Student: The target is myricetin 7/4'-O-methyltransferase 2: MASDARLVISTVIENCKGVFEGLKSLVDLGGGTGTVAKFIANAFPQINCTVLDLPHVVEGCEGSKNLIYVGGDMFKFIPLADVILPEQSILHDWSDDYCIKILKKCKEAIPSKENGGRLIIIDIVMDHNRDHNSYETQLFMDMLMMVGVNGKERSEQEWAKLFSNAGFSDYNIIPVLELRSVIEVYP

The starting minibinder is: SPEPIEYQFQAPKARYEVAHVPDPDDPSFIIVSFYDVADPDDRRTLRVPASYTPMEIADAIEEALQ

This is the structural model for those sequences.
């Protein structure tokens, strides 16, 4: 939901500023009406942010000096940027095969690793060793119901396989909240 | 021949239909055609580096209209 997205992105910005420092451009892939992109554009006026979503989703959205909206189909075209942030809804709503297709197009749209290109994913990394009968288990179940996905949360091994199948060379996981991490993925 | 990449660009004061293709003479450039959806008979083109991001294309469009 939008209020959950606001909490998560504001926490990432507060606790992981280095993830965004030095970037010149970012694409918020599937960013809807721009909740996430607006926070990034406000916190980092030097980053030129683009929201990509379907034409009818972005119609009438107002940008800013460093925020613009593009209506298009991500399976056909993803705009160029230093960094692409595929929204959680994109990676959870599509099968792994479709996620691999999207991630391959993301790789085509960013520079090489040496030139600063990467993905930024803000999502859950499942821990196989979680206590089975704890409050933490109930919290994970509540969070899964809140995001509206059924069994699509990924372990680190599942994330790594997805990235490798899309042709990415490496990744780094930075815990942010109990349930959420920043995953940097390198081409 | 490659298909044009087509999308809509939502600018502060206008909405543009945008299409671009590689420049056939030098594919390090793209040919960007665009029009304001409110004025579809006024179609214009630009030639910019293929490396341009959406913001750079948007800036070029705004400059051309001034």
């Amino acid at each position: 939901m939008a209020s959950d997205a606001r909490l998560v992105i504001s926490t990432v910005i507060e606790n992981c500023k280095g993830v965004f420092e030095g970037l010149k451009s970012l694409v918020d892939l599937g960013g809807g009406t721009g909740t996430v992109a607006k926070f990034i554009a406000n916190a980092f006026p030097q980053i030129n942010c683009t929201v990509l979503d379907l034409p009818h989703v972005v119609e009438g959205c107002e940008g800013s000096k460093n925020l613009i909206y593009v209506g298009g189909d991500m399976f056909k075209f993803i705009p160029l940027a230093d960094v692409i942030l595929p929204e959680q809804s994109i990676l959870h709503d599509w099968s792994d095969d479709y996620c691999i297709k999207i991630l391959k197009k993301c790789k085509e749209a960013i520079p090489s690793k040496e030139n600063g290109g990467r993905l930024i994913i803000i999502d859950i990394v499942m821990d196989h060793n979680r206590d089975h009968n704890s409050y933490e288990t109930q919290l994970f179940m509540d969070m899964l119901m809140m995001v509206g996905v059924n069994g699509k949360e990924r372990s680190e091994q599942e994330w790594a396989k997805l990235f490798s199948n899309a042709g990415f060379s490496d990744y780094n996981i930075i815990p942010v909240l109990e349930l959420r991490s920043v995953i940097e993925v390198y081409p | 021949s490659p298909e044009p990449i087509e999308y809509q660009f939502q600018a502060p004061k206008a909405r543009y239909e945008v299409a671009h293709v590689p420049d056939p003479d030098d594919p390090s450039f793209i040919i960007v055609s665009f029009y304001d959806v409110a004025d579809p008979d006024d179609r214009r083109t630009l030639r910019v580096p293929a490396s341009y991001t959406p913001m750079e294309i948007a800036d070029a469009i705004e400059e051309a209209l001034q």

Tutor: All structures and binding effects here are computed, not measured, and may be mistaken.

Student: The first trial is Q10I. The binder's Q10 lies against target G60 and Y69 and hydrogen-bonds to the backbone of each. Is this swap predicted to strengthen or weaken binding?

Tutor: To strengthen it greatly, making this the current lead. I10 gives up G60 but keeps its packing and backbone bond with Y69. Elsewhere, binder R15 trades its salt bridge with target E59 for hydrogen bonds to the E59 and C61 backbones, and binder H20 meets target F77. Isoleucine probably suits both the strand and the aromatic surface beside it.

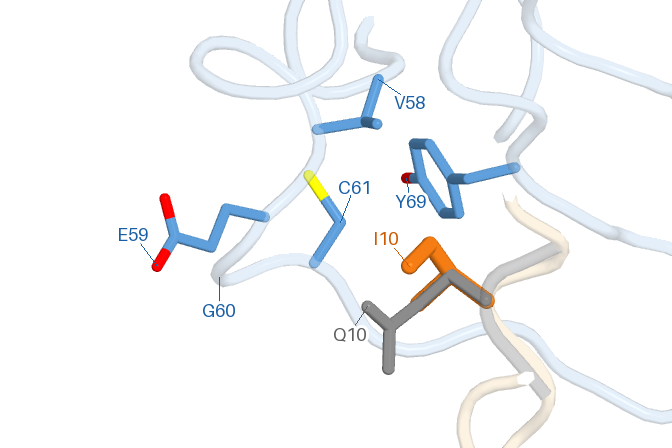
Q10I is shown with the old side chain in gray, the new one in orange, and target V58, E59, G60, C61 and Y69 in blue. Throughout, dashed lines are the polar contacts of just the one model drawn; only those that persist from model to model count as bonds in the text.

Student: Next door, binder F9 rests on target I68 and V70. Could you check whether F9Q gives the target a stronger partner than the current lead?

Tutor: No, a far weaker one is predicted, with no reliable binding arrangement. A polar amide is probably a poor cover for those hydrophobic side chains.

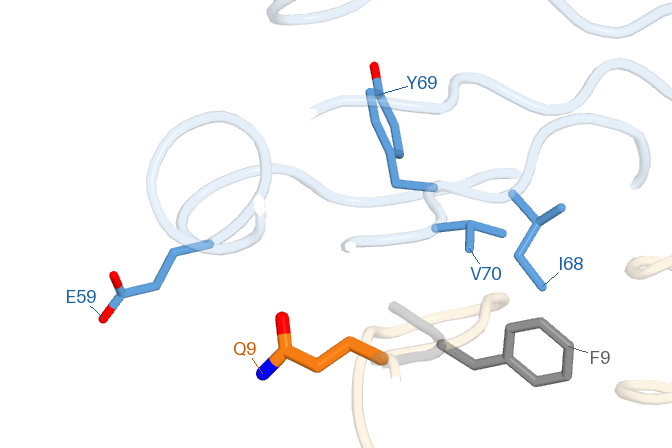
F9Q is overlaid on the earlier design's pose, near target I68, Y69 and V70.

Student: Binder Y7 sits against target V70 and F77, while I10 pairs with target Y69. Rate Y7R with I10L: helps, hurts, or neutral?

Tutor: Hurts badly, by prediction, and the binder cannot be placed with confidence. Arginine brings charge to a nonpolar patch, and leucine favors strands less than isoleucine does. Either swap, or both, could be responsible.

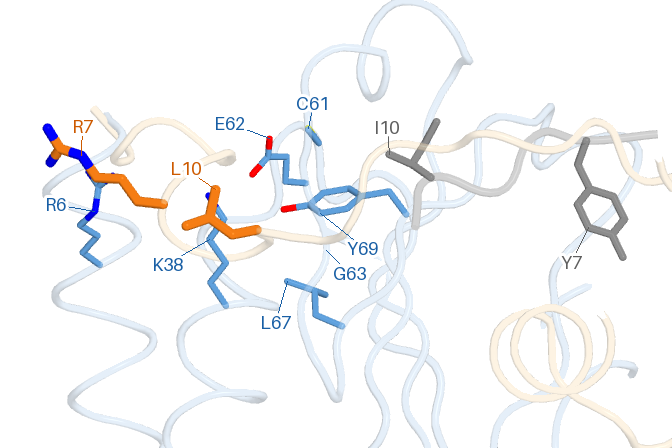
Y7R and I10L are overlaid on the earlier design's pose, with target residues including C61, E62, L67 and Y69.

Student: Y7F removes only the hydroxyl from the binder ring touching target V70 and F77. Can you tell me how binding shifts, if at all?

Tutor: Predicted binding shifts sharply downward. F7 still touches both residues, so the contacts don't explain the loss. The hydroxyl seems to matter, and the lead keeps its tyrosine.

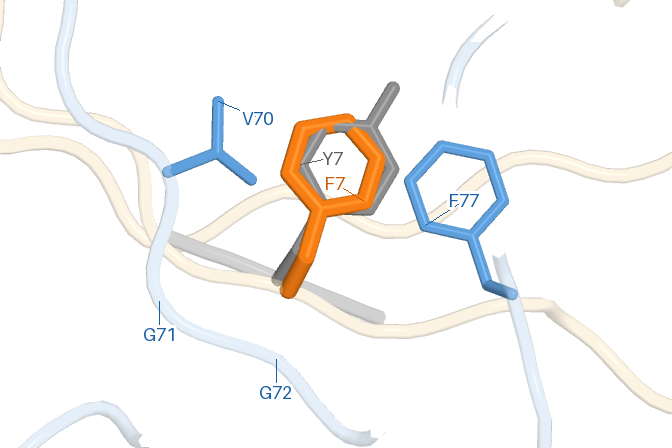
Y7F appears beside target V70, G71, G72 and F77.

Student: P12, in a binder loop, only grazes target G63 and S64. Is P12G expected to strengthen or weaken binding?

Tutor: Expected to strengthen it, so it joins Q10I in the current lead. G12 forms a backbone hydrogen bond with target G63, and binder K13 settles against target E62, although binder F9 loses target I68. Glycine probably lets the loop take a shape that proline's ring forbids.

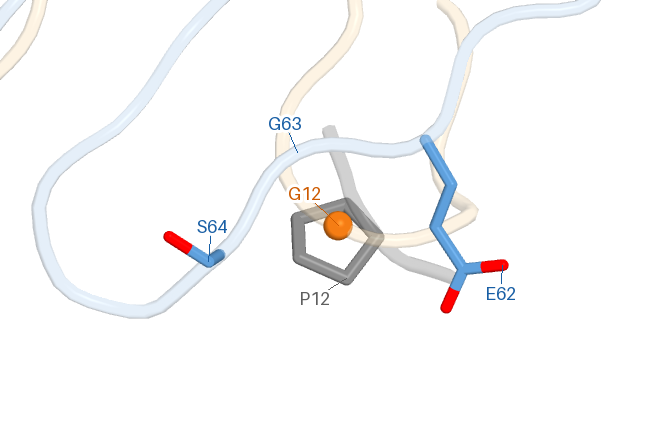
P12G is shown with target E62, G63 and S64.

Student: Binder I10 now touches target V58, E59 and Y69 and retains its backbone bond to Y69. Does I10W make a stronger partner?

Tutor: No, a much weaker one in the prediction. W10 touches V58 and E59 but loses Y69, backbone bond included. Binder F9, G12 and K13 also part from target V70, G63 and E62, respectively. The bulky indole probably pries the strand and loop away.

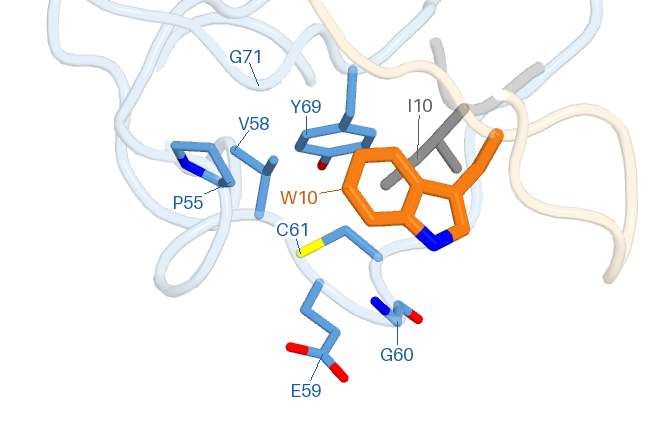
I10W appears among target residues including V58, E59 and Y69.

Student: Binder Q8 makes a backbone hydrogen bond with target G71. How would you rate Q8D: helps, hurts, or neutral?

Tutor: Neutral, as modelled, so the lead stands. D8 makes the same bond. Since that link uses main-chain atoms, a shorter, negatively charged side chain can apparently leave it undisturbed.

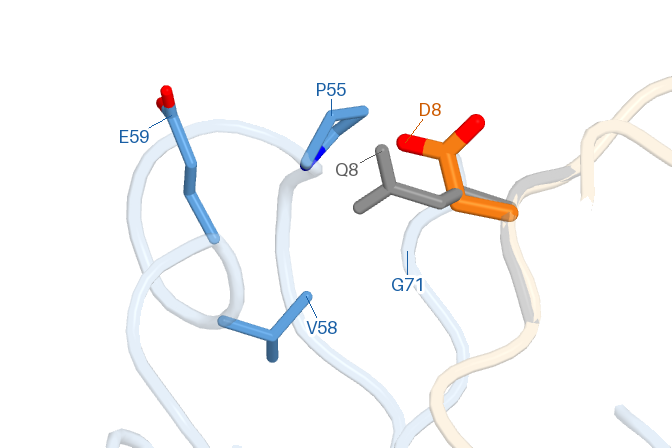
Q8D is shown near target P55, V58, E59 and G71.

Student: Q8A trims that same residue, bonded to target G71, down to a methyl side chain. How does binding shift, if at all?

Tutor: Predicted binding doesn't shift appreciably, and Q8 stays. Alanine also keeps the G71 bond, which supports the idea that this position contributes mainly its backbone.

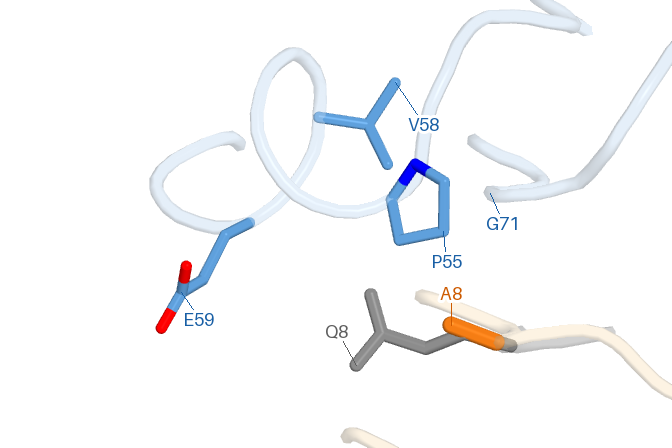
Q8A appears with target P55, V58, E59 and G71.

Student: Binder R15 hydrogen-bonds to the backbone of target E59 and C61. M55, on the binder's helix, contacts target N48, N66 and I68. Are R15V and M55I together predicted to strengthen or weaken binding?

Tutor: To weaken it greatly. V15 has no lasting target contact, while I55 keeps methionine's partners and adds target L67. Binder G12 bonds to target C61 and E62 instead of G63, binder K13 and H20 lose their contacts, and F9 regains target I68. Losing arginine's reach may unsettle the loop, or branched isoleucine may suit the helix poorly. This trial cannot separate the two.

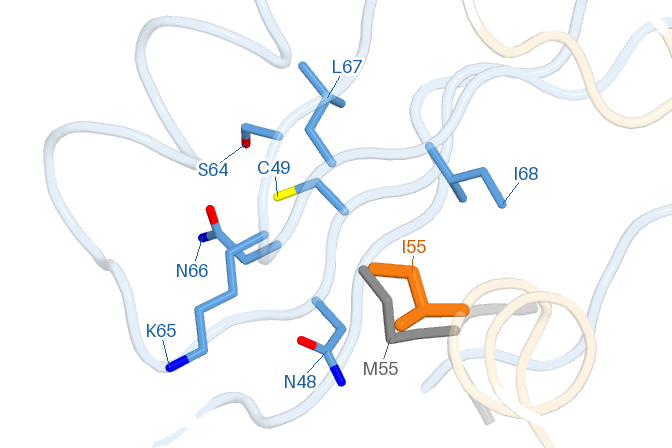
M55I is shown with target residues including N48, N66, L67 and I68.

Student: Binder P54 rests on target T50 and P79, and Y7 on target V70 and F77. Would Y7F with P54D give a stronger partner than the current lead?

Tutor: No, the prediction is a far weaker one, without a trustworthy bound structure. Y7F alone is already very costly, so the effect of P54D is unclear, though a charge beside nonpolar P79 could be unwelcome.

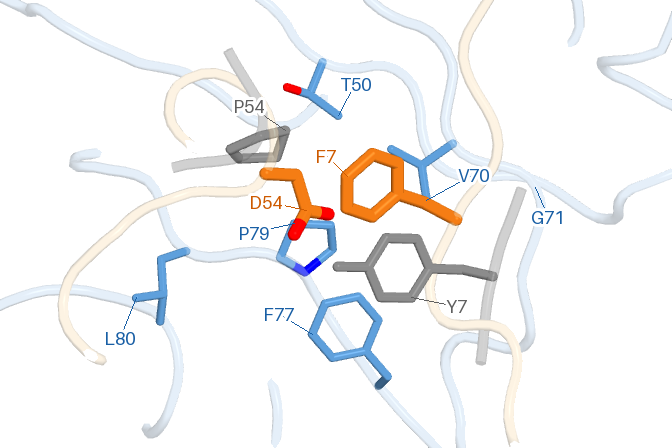
P54D and Y7F are overlaid on the earlier design's pose, near target T50, V70, F77 and P79.

Student: Back to binder M55, against target N48, N66 and I68. Does M55Q help, hurt, or come out neutral?

Tutor: It comes out neutral in the prediction and isn't carried forward. Q55 keeps N48 and I68 but drops N66, while binder F9 regains I68. Glutamine's similar length and flexibility probably let it stand in for methionine on this partly polar surface.

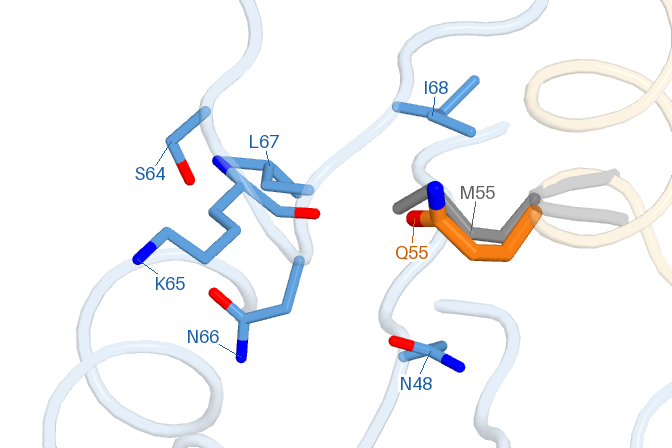
M55Q appears beside target N48, N66, L67 and I68.

Student: Binder K13 leans on target E62, and K13E reverses its charge. Which way does binding shift, if at all?

Tutor: Computed binding stays about level, so K13 remains. E13 still leans on E62 despite the two negative charges being close. Water around the loop may soften the repulsion.

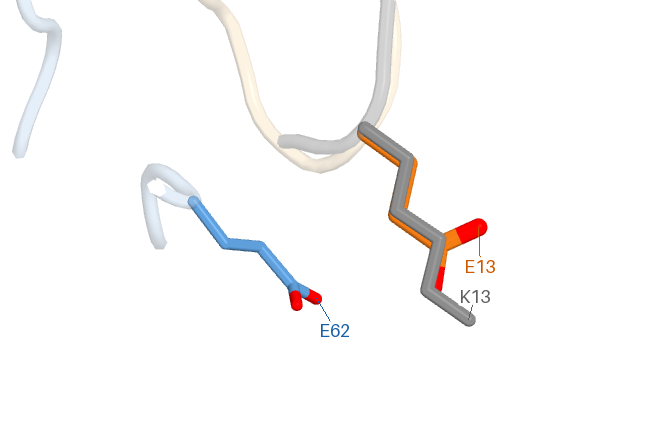
K13E is shown next to target E62.

Student: Binder G12 bonds to the backbone of target G63, and M55 touches target N48, N66 and I68. Is G12N with M55Q predicted to strengthen or weaken binding?

Tutor: Neither; predicted binding is about the same, and the lead is unchanged. N12 keeps the G63 bond, and the other contact changes match those of M55Q alone. Since that swap is neutral by itself, asparagine appears acceptable at position 12.

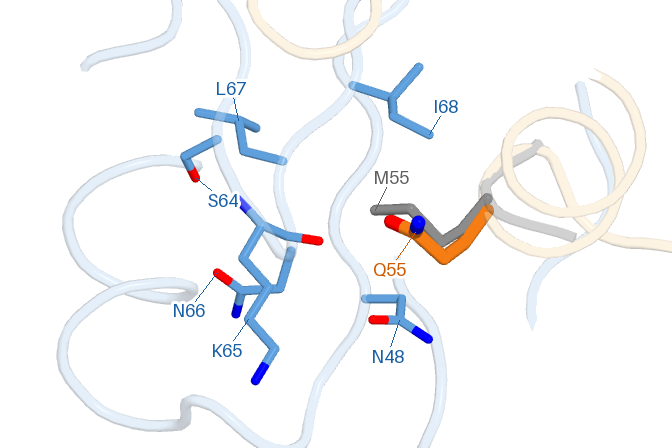
The M55Q swap of this pair appears with target N48, N66, L67 and I68.

Student: G12A adds a methyl group to the binder glycine bonded to target G63. Could you check whether that makes a stronger partner?

Tutor: No, a much weaker one is expected. The G63 bond survives, and binder F9 and A11 even gain contact with target I68, so the contacts don't account for it. One possibility is that the loop needs backbone angles that glycine and asparagine adopt readily but alanine and proline resist.

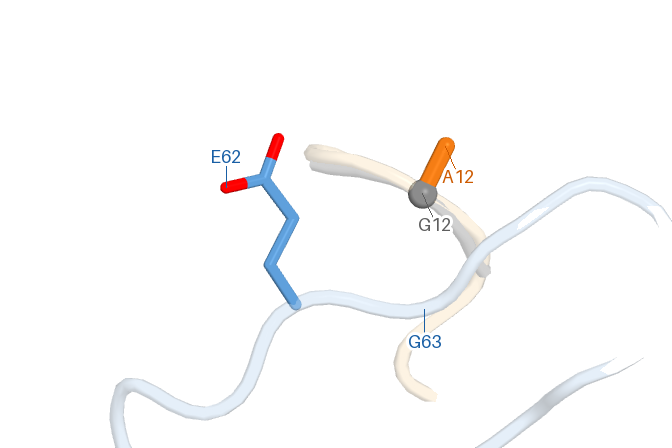
G12A is shown beside target E62 and G63.

Student: In the current lead, binder F9 lies against target V70. Rate F9W: helps, hurts, or neutral?

Tutor: Hurts predicted binding severely. W9 keeps V70, and both it and binder A11 pick up target I68, so lost contacts aren't the cause. The larger ring may be hard to accommodate without strain.

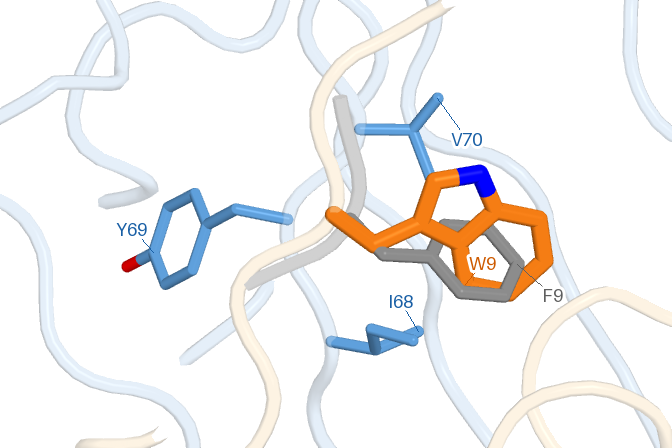
F9W appears with target I68, Y69 and V70.

Student: With binder F9 on target V70, and binder P54 on target T50 and P79, how does binding shift under F9I plus P54A?

Tutor: It shifts upward in the prediction, and this becomes the current lead. I9 only brushes target I68, Y69 and V70, and A54 keeps P79 but loses T50, so extra packing doesn't explain the gain. Isoleucine may steady the strand while remaining nonpolar, and alanine may suit the helix, but neither swap can take the credit alone.

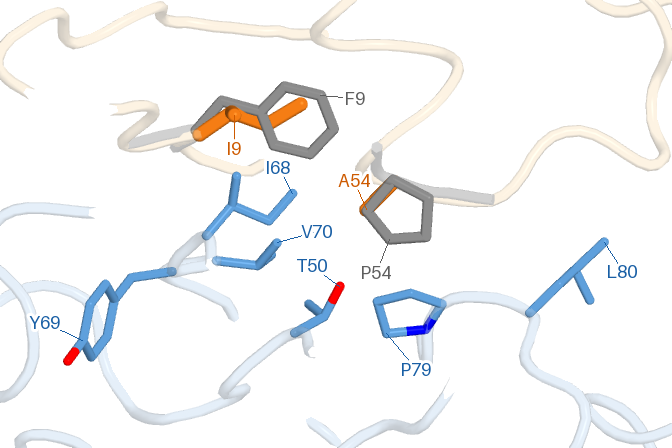
P54A and F9I are shown with target T50, I68, Y69, V70, P79 and L80.

Student: Which design is best overall?

Tutor: That one, carrying F9I, Q10I, P12G and P54A. It has a confidently modelled interface and is predicted to bind far better than the start. Its sequence is: SPEPIEYQIIAGKARYEVAHVPDPDDPSFIIVSFYDVADPDDRRTLRVPASYTAMEIADAIEEALQ

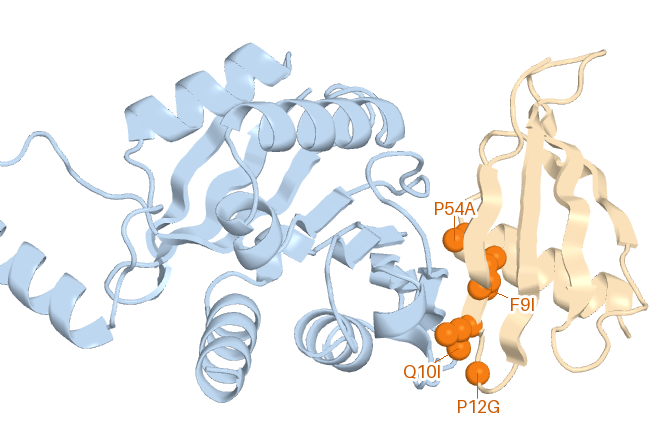
The whole final complex shows the target in pale blue and the binder in pale orange, with side chains that differ from the start as orange spheres.

Student: So what does this target want from a binder?

Tutor: The predictions favor a strand and loop whose backbone bonds to the target: binder position 8 to G71, 10 to Y69, and 12 to G63. They favor tyrosine at 7 against target V70 and F77, with binder I5 and H20 also covering F77. They prefer a moderately sized nonpolar residue at 9, isoleucine at 10, and glycine at 12, where asparagine seems tolerated.

The best design also keeps R15 reaching the backbone of target E59, a small A54 on target P79, and a flexible M55, for which glutamine can substitute. The evidence at 15 and 54 comes only from paired swaps. Binder positions 8 and 13 tolerate the changes tried.

The predictions argue against removing the hydroxyl at 7, placing glutamine or tryptophan at 9 or 10, and using alanine or proline at 12. They appear to reward side chains that fit the paired backbone, even when others make more contacts.